Engineer: The target is 3-methyl-2-oxobutanoate hydroxymethyltransferase from Betaproteobacteria.

Target sequence: MQAGAQMGKLEGGGWTIDTVRFIVERGVPVCAHLGLTPQTVHALGGYKVQGRDDSSAARLQADARALQDAGAVMLVLEMVPAALSARITGELAGCATIGIGAGRSTAGQVLVMHDMLGINLGKPPKFVRNFMAGSDGIEQALRAYVQSVKDGTFPDDSLHAW

Starting minibinder: MKFLLFTPFPDPDDEDGLASSFFVRIVDEDGEGDDEEKLLAFKNIPPFLKEILNKGDEVLIPFIQ

In silico complex, binder last:
Amino acid sequence: MQAGAQMGKLEGGGWTIDTVRFIVERGVPVCAHLGLTPQTVHALGGYKVQGRDDSSAARLQADARALQDAGAVMLVLEMVPAALSARITGELAGCATIGIGAGRSTAGQVLVMHDMLGINLGKPPKFVRNFMAGSDGIEQALRAYVQSVKDGTFPDDSLHAW
Amino acid sequence: MKFLLFTPFPDPDDEDGLASSFFVRIVDEDGEGDDEEKLLAFKNIPPFLKEILNKGDEVLIPFIQ
Repeated sequence: MQAGAQMGKLEGGGWTIDTVRFIVERGVPVCAHLGLTPQTVHALGGYKVQGRDDSSAARLQADARALQDAGAVMLVLEMVPAALSARITGELAGCATIGIGAGRSTAGQVLVMHDMLGINLGKPPKFVRNFMAGSDGIEQALRAYVQSVKDGTFPDDSLHAW
Repeated sequence: MKFLLFTPFPDPDDEDGLASSFFVRIVDEDGEGDDEEKLLAFKNIPPFLKEILNKGDEVLIPFIQ
């Protein structure tokens, strides 16, 4: 089989903890997801930052810790304030945080390819940078995105984060 | 339940020939996914993840065709 690596994907905290543990115990790695999810983007009518007030920030931190303790190896943080994402990242040792709209301090970053390539019919989210500018094609744009994450120039928290 | 499928995006600067960046698709249990391919990149990929994400010849979901 020449298929790439695979992970289970579970969104949300609390009720997912037992399911994460069950899957991890069977040898399947899990990527969890906190903050804004694909389902809630449509329900909320757009992008809303999650975890701005103290109680919601505390819930995100507690859920992130519980997901790591259940065995998640990756945790997507979407539309989470940069300072909160930095705190969560600093508290997790066995689980890598992956940001999308969550500031530069996560272990990794993820973007939808059509967003980073400027192939949007509407206004892109604040956390998106168009990497086609200054690039001579799609591959060069993708390389620029990867390099900017590696050298810490994307995201720029003053421009792409909350 | 959904799954992430990772495909390496090798960089000429990658040491040891292992990728540190990956294309990602989200698929359901039948292998049917959305068309929003994503690109995952790391500042410094943790060694345990680098191992997991580069082991592409192991089938983790035997019920997917």

None of these binders has been made or assayed, so all structures and binding effects are predictions.

The first mutant changes the binder's Lys2 to Leu, Lys38 to Met and Phe48 to His. What happens?

Analyst: Predicted binding is about the same, so the starting design remains the parent. Leu2 keeps the backbone hydrogen bond to target Lys9. Met38, on the third strand, lies against target Val110, Leu111 and Val112, as lysine did. In the helix, His48 loosens the contact with target Val73.

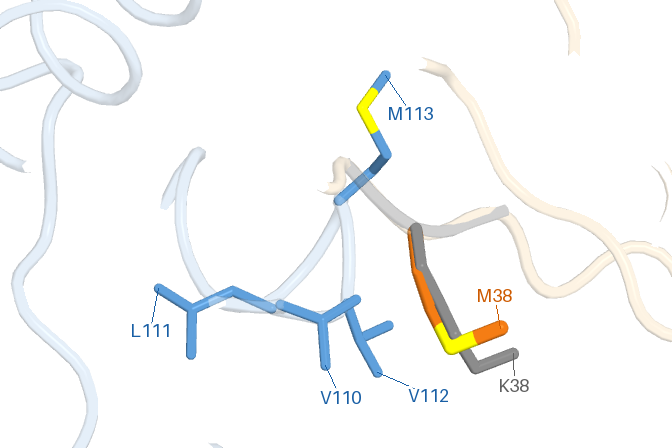
Lys38 to Met beside target Val110 to Met113, with the old side chain gray, the new one orange and target residues blue. Only one of the repeated predictions is pictured each time, with dashes for its possible hydrogen bonds; the discussion ignores those that don't recur across predictions.

Engineer: What about Phe3 to His, Glu36 to Gln and Glu37 to Arg?

Analyst: They are expected neither to help nor to hurt. His3 only grazes target Met7 and Gly8, where phenylalanine rested. In the loop, Gln36 retains target Val112 and His114, and Arg37 retains the backbone bond to target Met113, which suggests that charge matters little there.

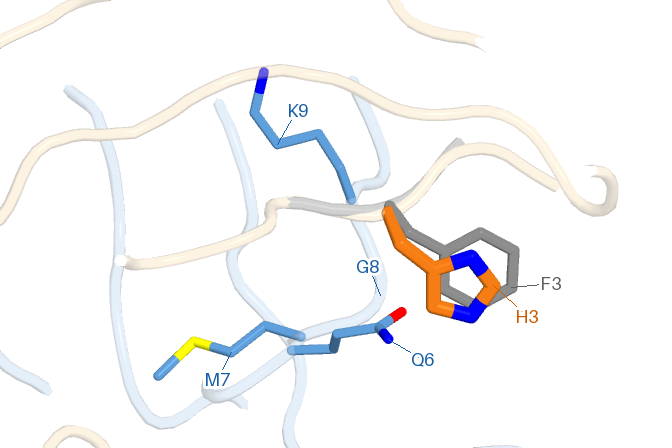
Phe3 to His near target Gln6, Met7, Gly8 and Lys9.

Engineer: And Lys2 to Leu, Glu37 to Val and Lys38 to Met?

Analyst: The predicted effect is neutral. All three trade charge for hydrophobicity but keep their contacts. The hydrogen bonds at binder positions 2 and 37 use the main chain, which probably explains their tolerance.

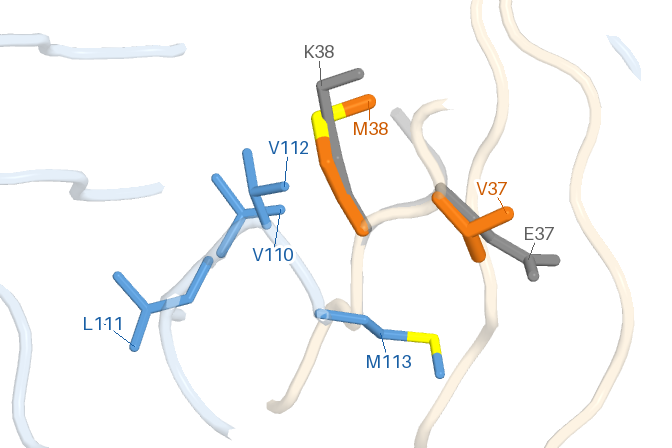
Lys38 to Met and Glu37 to Val along target Val110 to Met113.

Engineer: Next come Leu39 to Ile, Phe42 to Leu and Gly56 to Asn.

Analyst: The calculation has no preference. Ile39, on the third strand, keeps leucine's hydrophobic contacts with target Met116, Leu142 and Tyr145, though it loses Val146. The smaller Leu42 eases away from target Ile98 and Gly108, and loop position 56 stays peripheral.

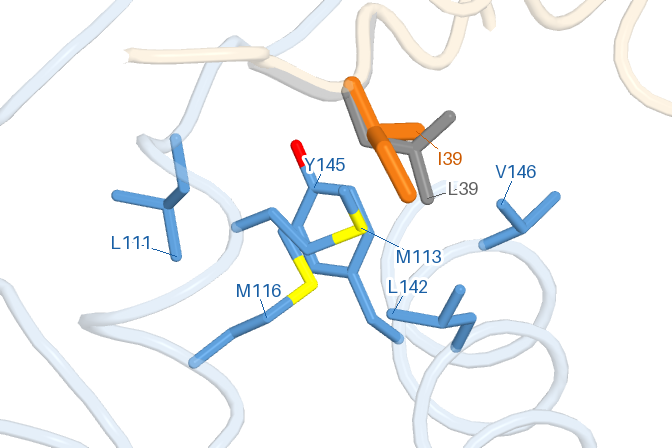
Leu39 to Ile among target Leu111, Met116, Leu142, Tyr145 and Val146.

Engineer: How do Asp11 to Met, Glu37 to Leu and Ile61 to Leu fare?

Analyst: Binding is predicted to hold steady. Loop residue 11 swaps salt bridges with target Arg143 and Lys150 for packing against Arg143 and Val146, while binder Asp13 picks up Lys150, perhaps compensating. Leu37 keeps target Met113, and Leu61 moves from target Gln6 to Ala5.

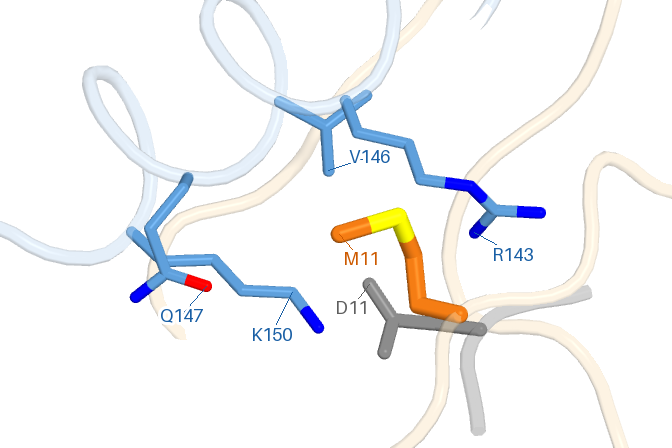
Asp11 to Met beside target Arg143, Val146, Gln147 and Lys150.

Engineer: Suppose we change Met1 to Phe, Leu4 to Met and Phe42 to Leu.

Analyst: That is predicted to diminish binding. Phe1 leaves target Gly8 and Ile23 for Leu10, Met4 retains leucine's contacts, and Leu42 again loosens from target Ile98. Since Leu42 was tolerated earlier, the N-terminal substitutions seem likelier causes, but neither is isolated.

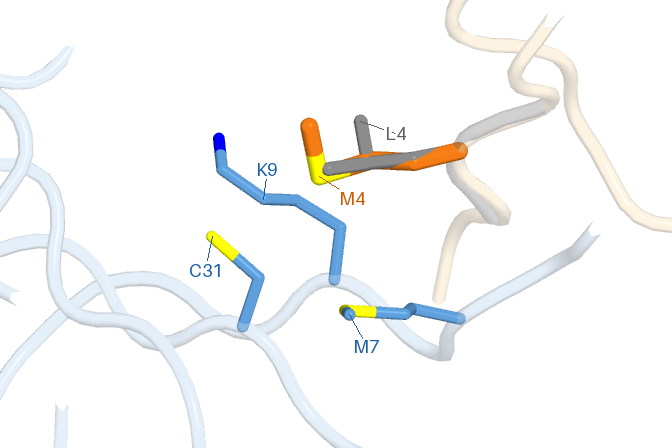
Leu4 to Met near target Met7, Lys9 and Cys31.

Engineer: What of Phe6 to Glu, Lys38 to Ala and Phe48 to Arg?

Analyst: The calculation disfavors them. On the first strand, Phe6 lay against target Ala5, Met7 and Met74, whereas glutamate finds no stable partner. Arg48 loses target Val73, and Ala38 hardly reaches target Val110 to Val112. The combined loss of hydrophobic packing is a plausible cause.

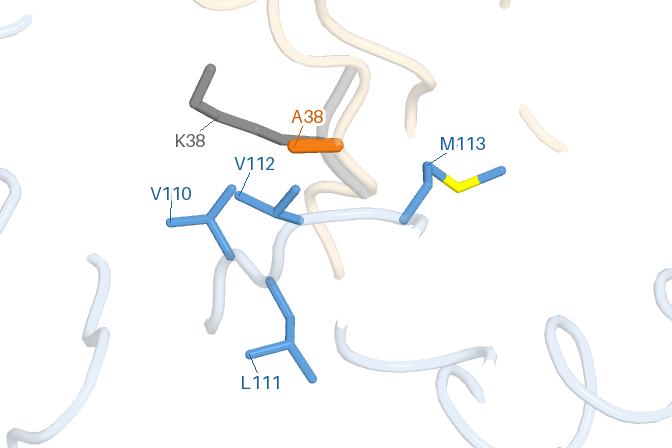
Lys38 to Ala opposite target Val110 to Met113.

Engineer: Then Glu37 to Met, Leu39 to Gly and Lys43 to Phe?

Analyst: The predicted effect is negative. Gly39 preserves the backbone bonds to target Leu111 and Tyr145 but has no side chain to set against Met116, Leu142, Tyr145 and Val146. That gap is the likeliest problem, since Met37 and Phe43 keep their backbone bonds and Phe43 even removes a positive charge near target Arg104.

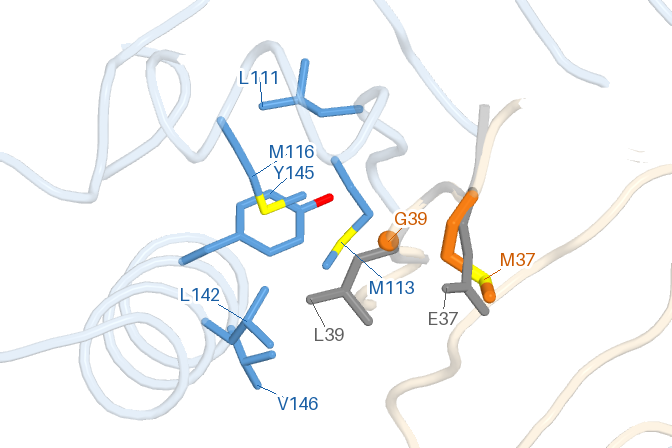
Leu39 to Gly and Glu37 to Met near target Met113, Met116, Leu142 and Tyr145.

Engineer: Consider Phe3 to Tyr, Leu5 to Glu and Lys38 to Met.

Analyst: Little change in binding is expected. Tyr3 covers target Met7 and Gly8 as phenylalanine did, and Met38 preserves lysine's contacts. Binder position 5 only skims target Ala5 and Gln6 with either side chain, so its new charge probably disturbs little.

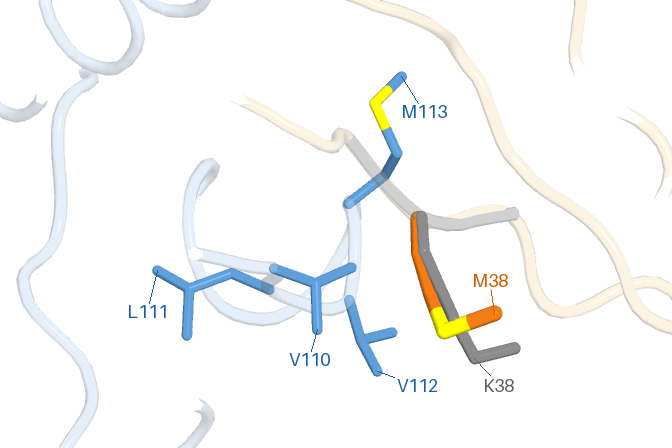
Lys38 to Met against target Val110, Leu111, Val112 and Met113.

Engineer: What do Gly56 to Leu, Leu60 to Phe and Ile61 to Leu do?

Analyst: They leave predicted binding level. Leu56 gains packing with target Gln6 and Met7, while Phe60 and Leu61, on the fourth strand, lose touch with Gln6. Gain and loss may cancel.

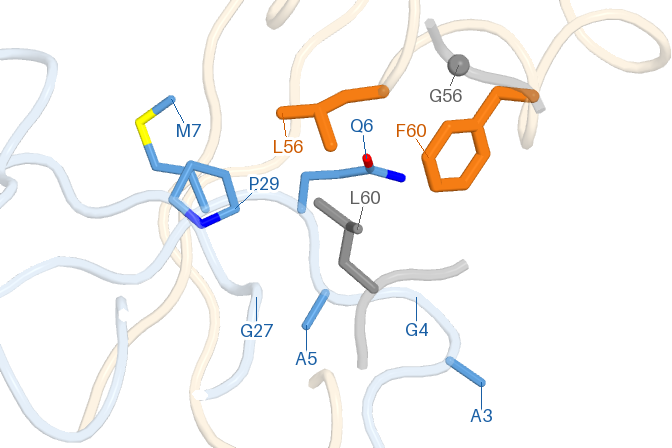
Gly56 to Leu and Leu60 to Phe near target Ala5, Gln6, Met7 and Pro29.

Engineer: How about Phe3 to Trp, Lys43 to Leu and Leu60 to Asn?

Analyst: The mutant is neither favored nor disfavored by the calculation. The larger Trp3 adds target Gln6 and Val28. Leu43 removes the like charge near target Arg104 and meets Val149, while Asn60 gives up a faint contact. Added packing does not guarantee a predicted gain.

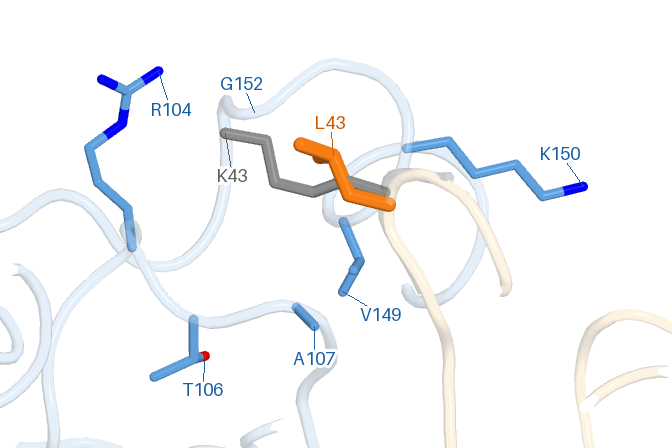
Lys43 to Leu near target Arg104, Ala107 and Val149.

Engineer: And Met1 to Arg, Leu40 to Asn and Ile61 to Tyr?

Analyst: These are expected to hurt. Arg1 loses target Gly8 and Ile23, and Tyr61 loses target Gln6. On the third strand, Asn40 leaves target Ile98 for Val110. A polar amide probably suits that nonpolar surface poorly, though any of the three could contribute.

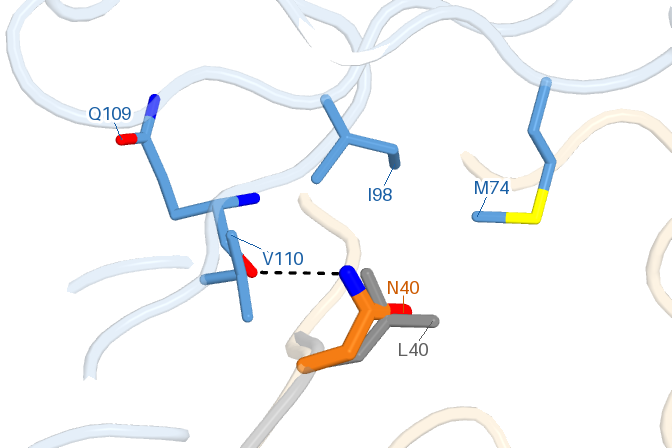
Leu40 to Asn among target Met74, Ile98, Gln109 and Val110.

Engineer: Now take Phe3 to Gln, Glu37 to Pro and Phe48 to Asn.

Analyst: The predicted effect is negligible. Gln3 merely brushes target Met7 and Gly8, and Asn48 lets go of target Val73, so neither aromatic ring appears essential. Even proline at binder position 37 keeps the backbone bond to target Met113.

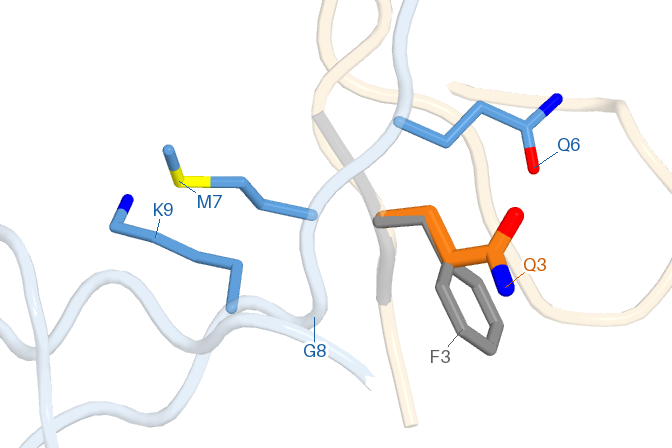
Phe3 to Gln beside target Gln6, Met7, Gly8 and Lys9.

Engineer: What follows from Phe9 to Leu, Glu36 to Ile and Phe48 to Met?

Analyst: This mutant is predicted to boost binding, and it becomes the parent. Loop residue Leu9 keeps target Arg143 but loses Leu142 and Val146. Ile36 keeps target Val112 but loses His114, and Met48 stays on target Val73. Isoleucine may suit a valine neighbor better than glutamate does, but the thinner contacts don't explain the gain, and no substitution can be credited alone.

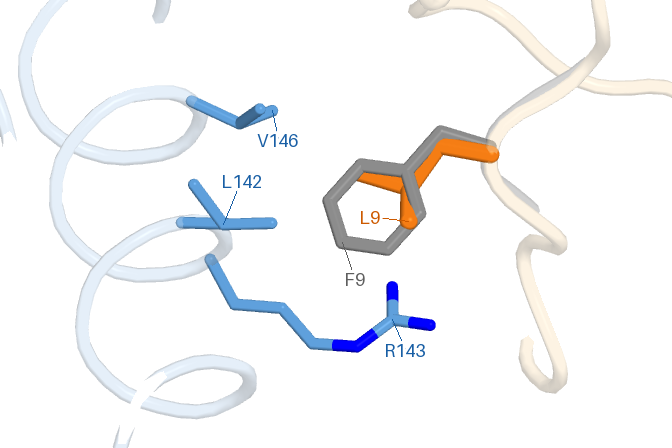
Phe9 to Leu near target Leu142, Arg143 and Val146.

Engineer: On that parent, what about Glu37 to Val, Lys38 to Met and Phe42 to Leu?

Analyst: The predicted effect is positive, and all three carry forward into a new parent. Val37 adds packing against target Met113, Met38 covers target Val110 to Val112, and Leu42 loosens from target Ile98. Binder Leu39 also regains target Val146. Shedding charge along this hydrophobic stretch may help, but each substitution appeared in an earlier neutral mutant, so the benefit seems to depend on context.

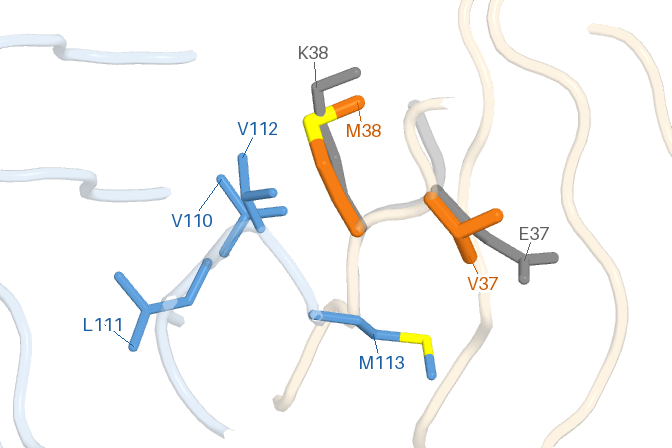
Lys38 to Met and Glu37 to Val facing target Val110 to Met113.

Engineer: Next are Leu4 to Tyr, Pro12 to Asn and Leu39 to Phe.

Analyst: The calculation disfavors this set. Tyr4 stays on target Cys31. Asn12 gains a hydrogen bond to target Arg143, but binder Leu9 and Pro10 lose their hold on it. Phe39 adds target Met113 yet drops the backbone bond to Tyr145, so the ring may fit less well than leucine.

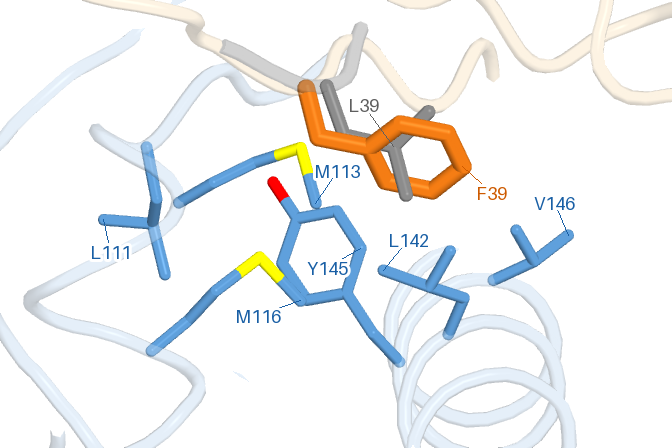
Leu39 to Phe among target Met113, Met116, Leu142, Tyr145 and Val146.

Engineer: What happens with Leu39 to Glu, Pro62 to Ile and Gln65 to Pro?

Analyst: Binding is predicted to diminish. Glu39 brings a charge into a hydrophobic site and loses target Met116 and Val146. On the fourth strand, Ile62 loses target Ile23 and the backbone bond to Cys31, while terminal Pro65 gives up target His33 and Pro38. Either region could be responsible.

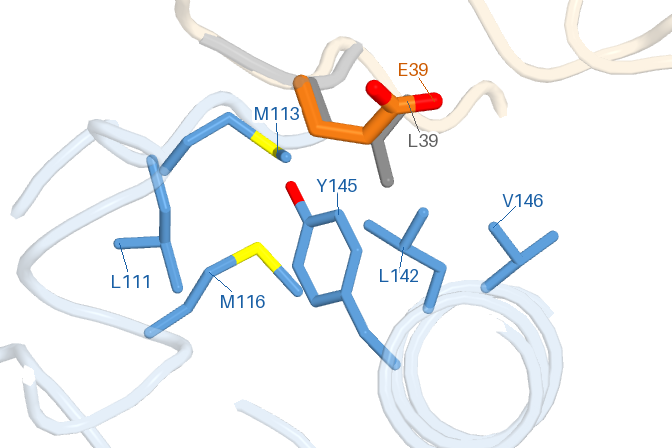
Leu39 to Glu among target Met116, Leu142, Tyr145 and Val146.

Engineer: And Leu4 to Arg, Phe23 to Val and Leu53 to His?

Analyst: They are expected to hurt greatly. Arg4 abandons target Cys31, and His53 loses a faint contact with target Met74. Val23, on the second strand, no longer reaches target Met113 and Leu142. Losing hydrophobic packing at separate sites probably compounds the damage.

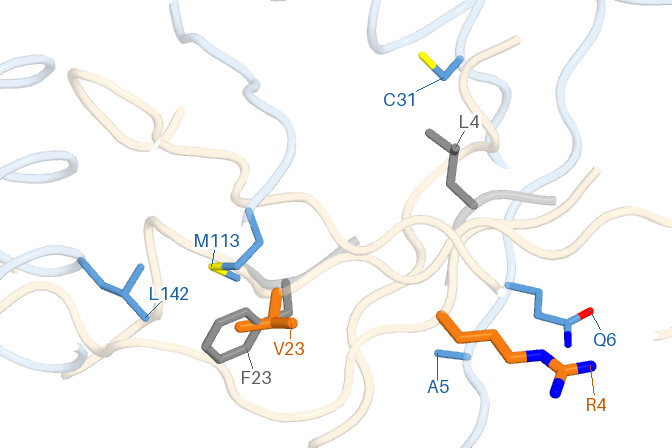
Phe23 to Val and Leu4 to Arg with target Cys31, Met113 and Leu142.

Engineer: How do Leu4 to Phe, Asp11 to Glu and Leu39 to Asn compare?

Analyst: The predicted effect is strongly negative, and the binder shifts on the target. Asn39 keeps its backbone bonds but loses target Met116, Leu142 and Val146. Phe4 gains contacts with target Met7 and Lys9, and Glu11 forms a salt bridge with target Arg143. I infer that these cannot offset a polar side chain in the hydrophobic site.

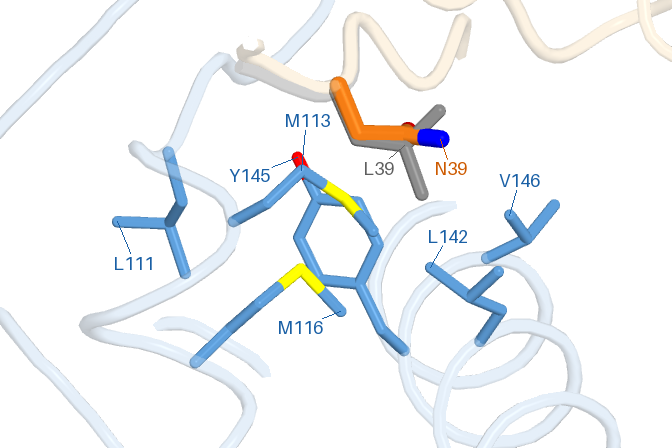
Leu39 to Asn among target Leu111, Met116, Leu142, Tyr145 and Val146.

Engineer: Which design is best overall?

Analyst: The parent carrying Phe9 to Leu, Glu36 to Ile, Glu37 to Val, Lys38 to Met, Phe42 to Leu and Phe48 to Met. It is predicted to bind far better than the start, with a confidently modelled interface.

Final sequence: MKFLLFTPLPDPDDEDGLASSFFVRIVDEDGEGDDIVMLLALKNIPPMLKEILNKGDEVLIPFIQ

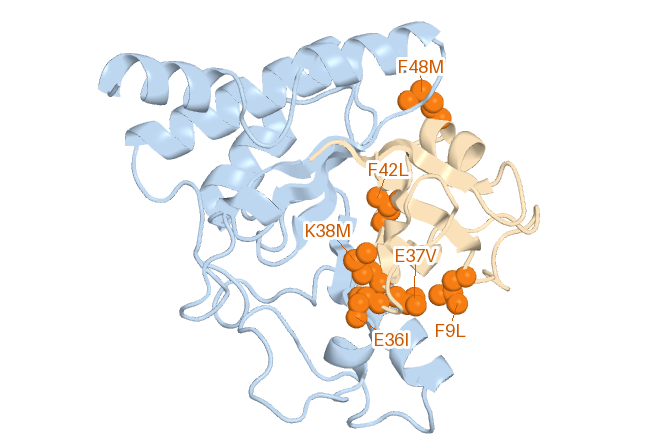
The final complex, with the target pale blue, the binder pale orange and side chains that differ from the start as orange spheres.

Engineer: So what does this target want from a binder?

Analyst: The predictions favor backbone pairing backed by hydrophobic side chains. Binder Val37, Leu39 and Ala41 pair with target Met113, Leu111 and Gln109, while binder Pro62 and Ile64 pair with target Cys31 and His33.

Binder position 39 appears to need leucine or isoleucine against target Met116, Leu142 and Tyr145. Uncharged, nonpolar residues at binder positions 36 to 38 are favored in combination. The predictions also support keeping binder Phe23 on target Met113 and Leu142, Leu40 on target Ile98, Leu4 on target Cys31, Phe6 on target Met74 and Met1 on target Ile23. Binder positions 3, 37 and 48 accept varied chemistry.

The calculation disfavors mutants with glycine, polar, charged or aromatic residues at binder position 39, a small side chain at 23, charges at 1, 4 or 6, or a disrupted C-terminal strand. These substitutions all came in groups, so each individual preference remains an inference.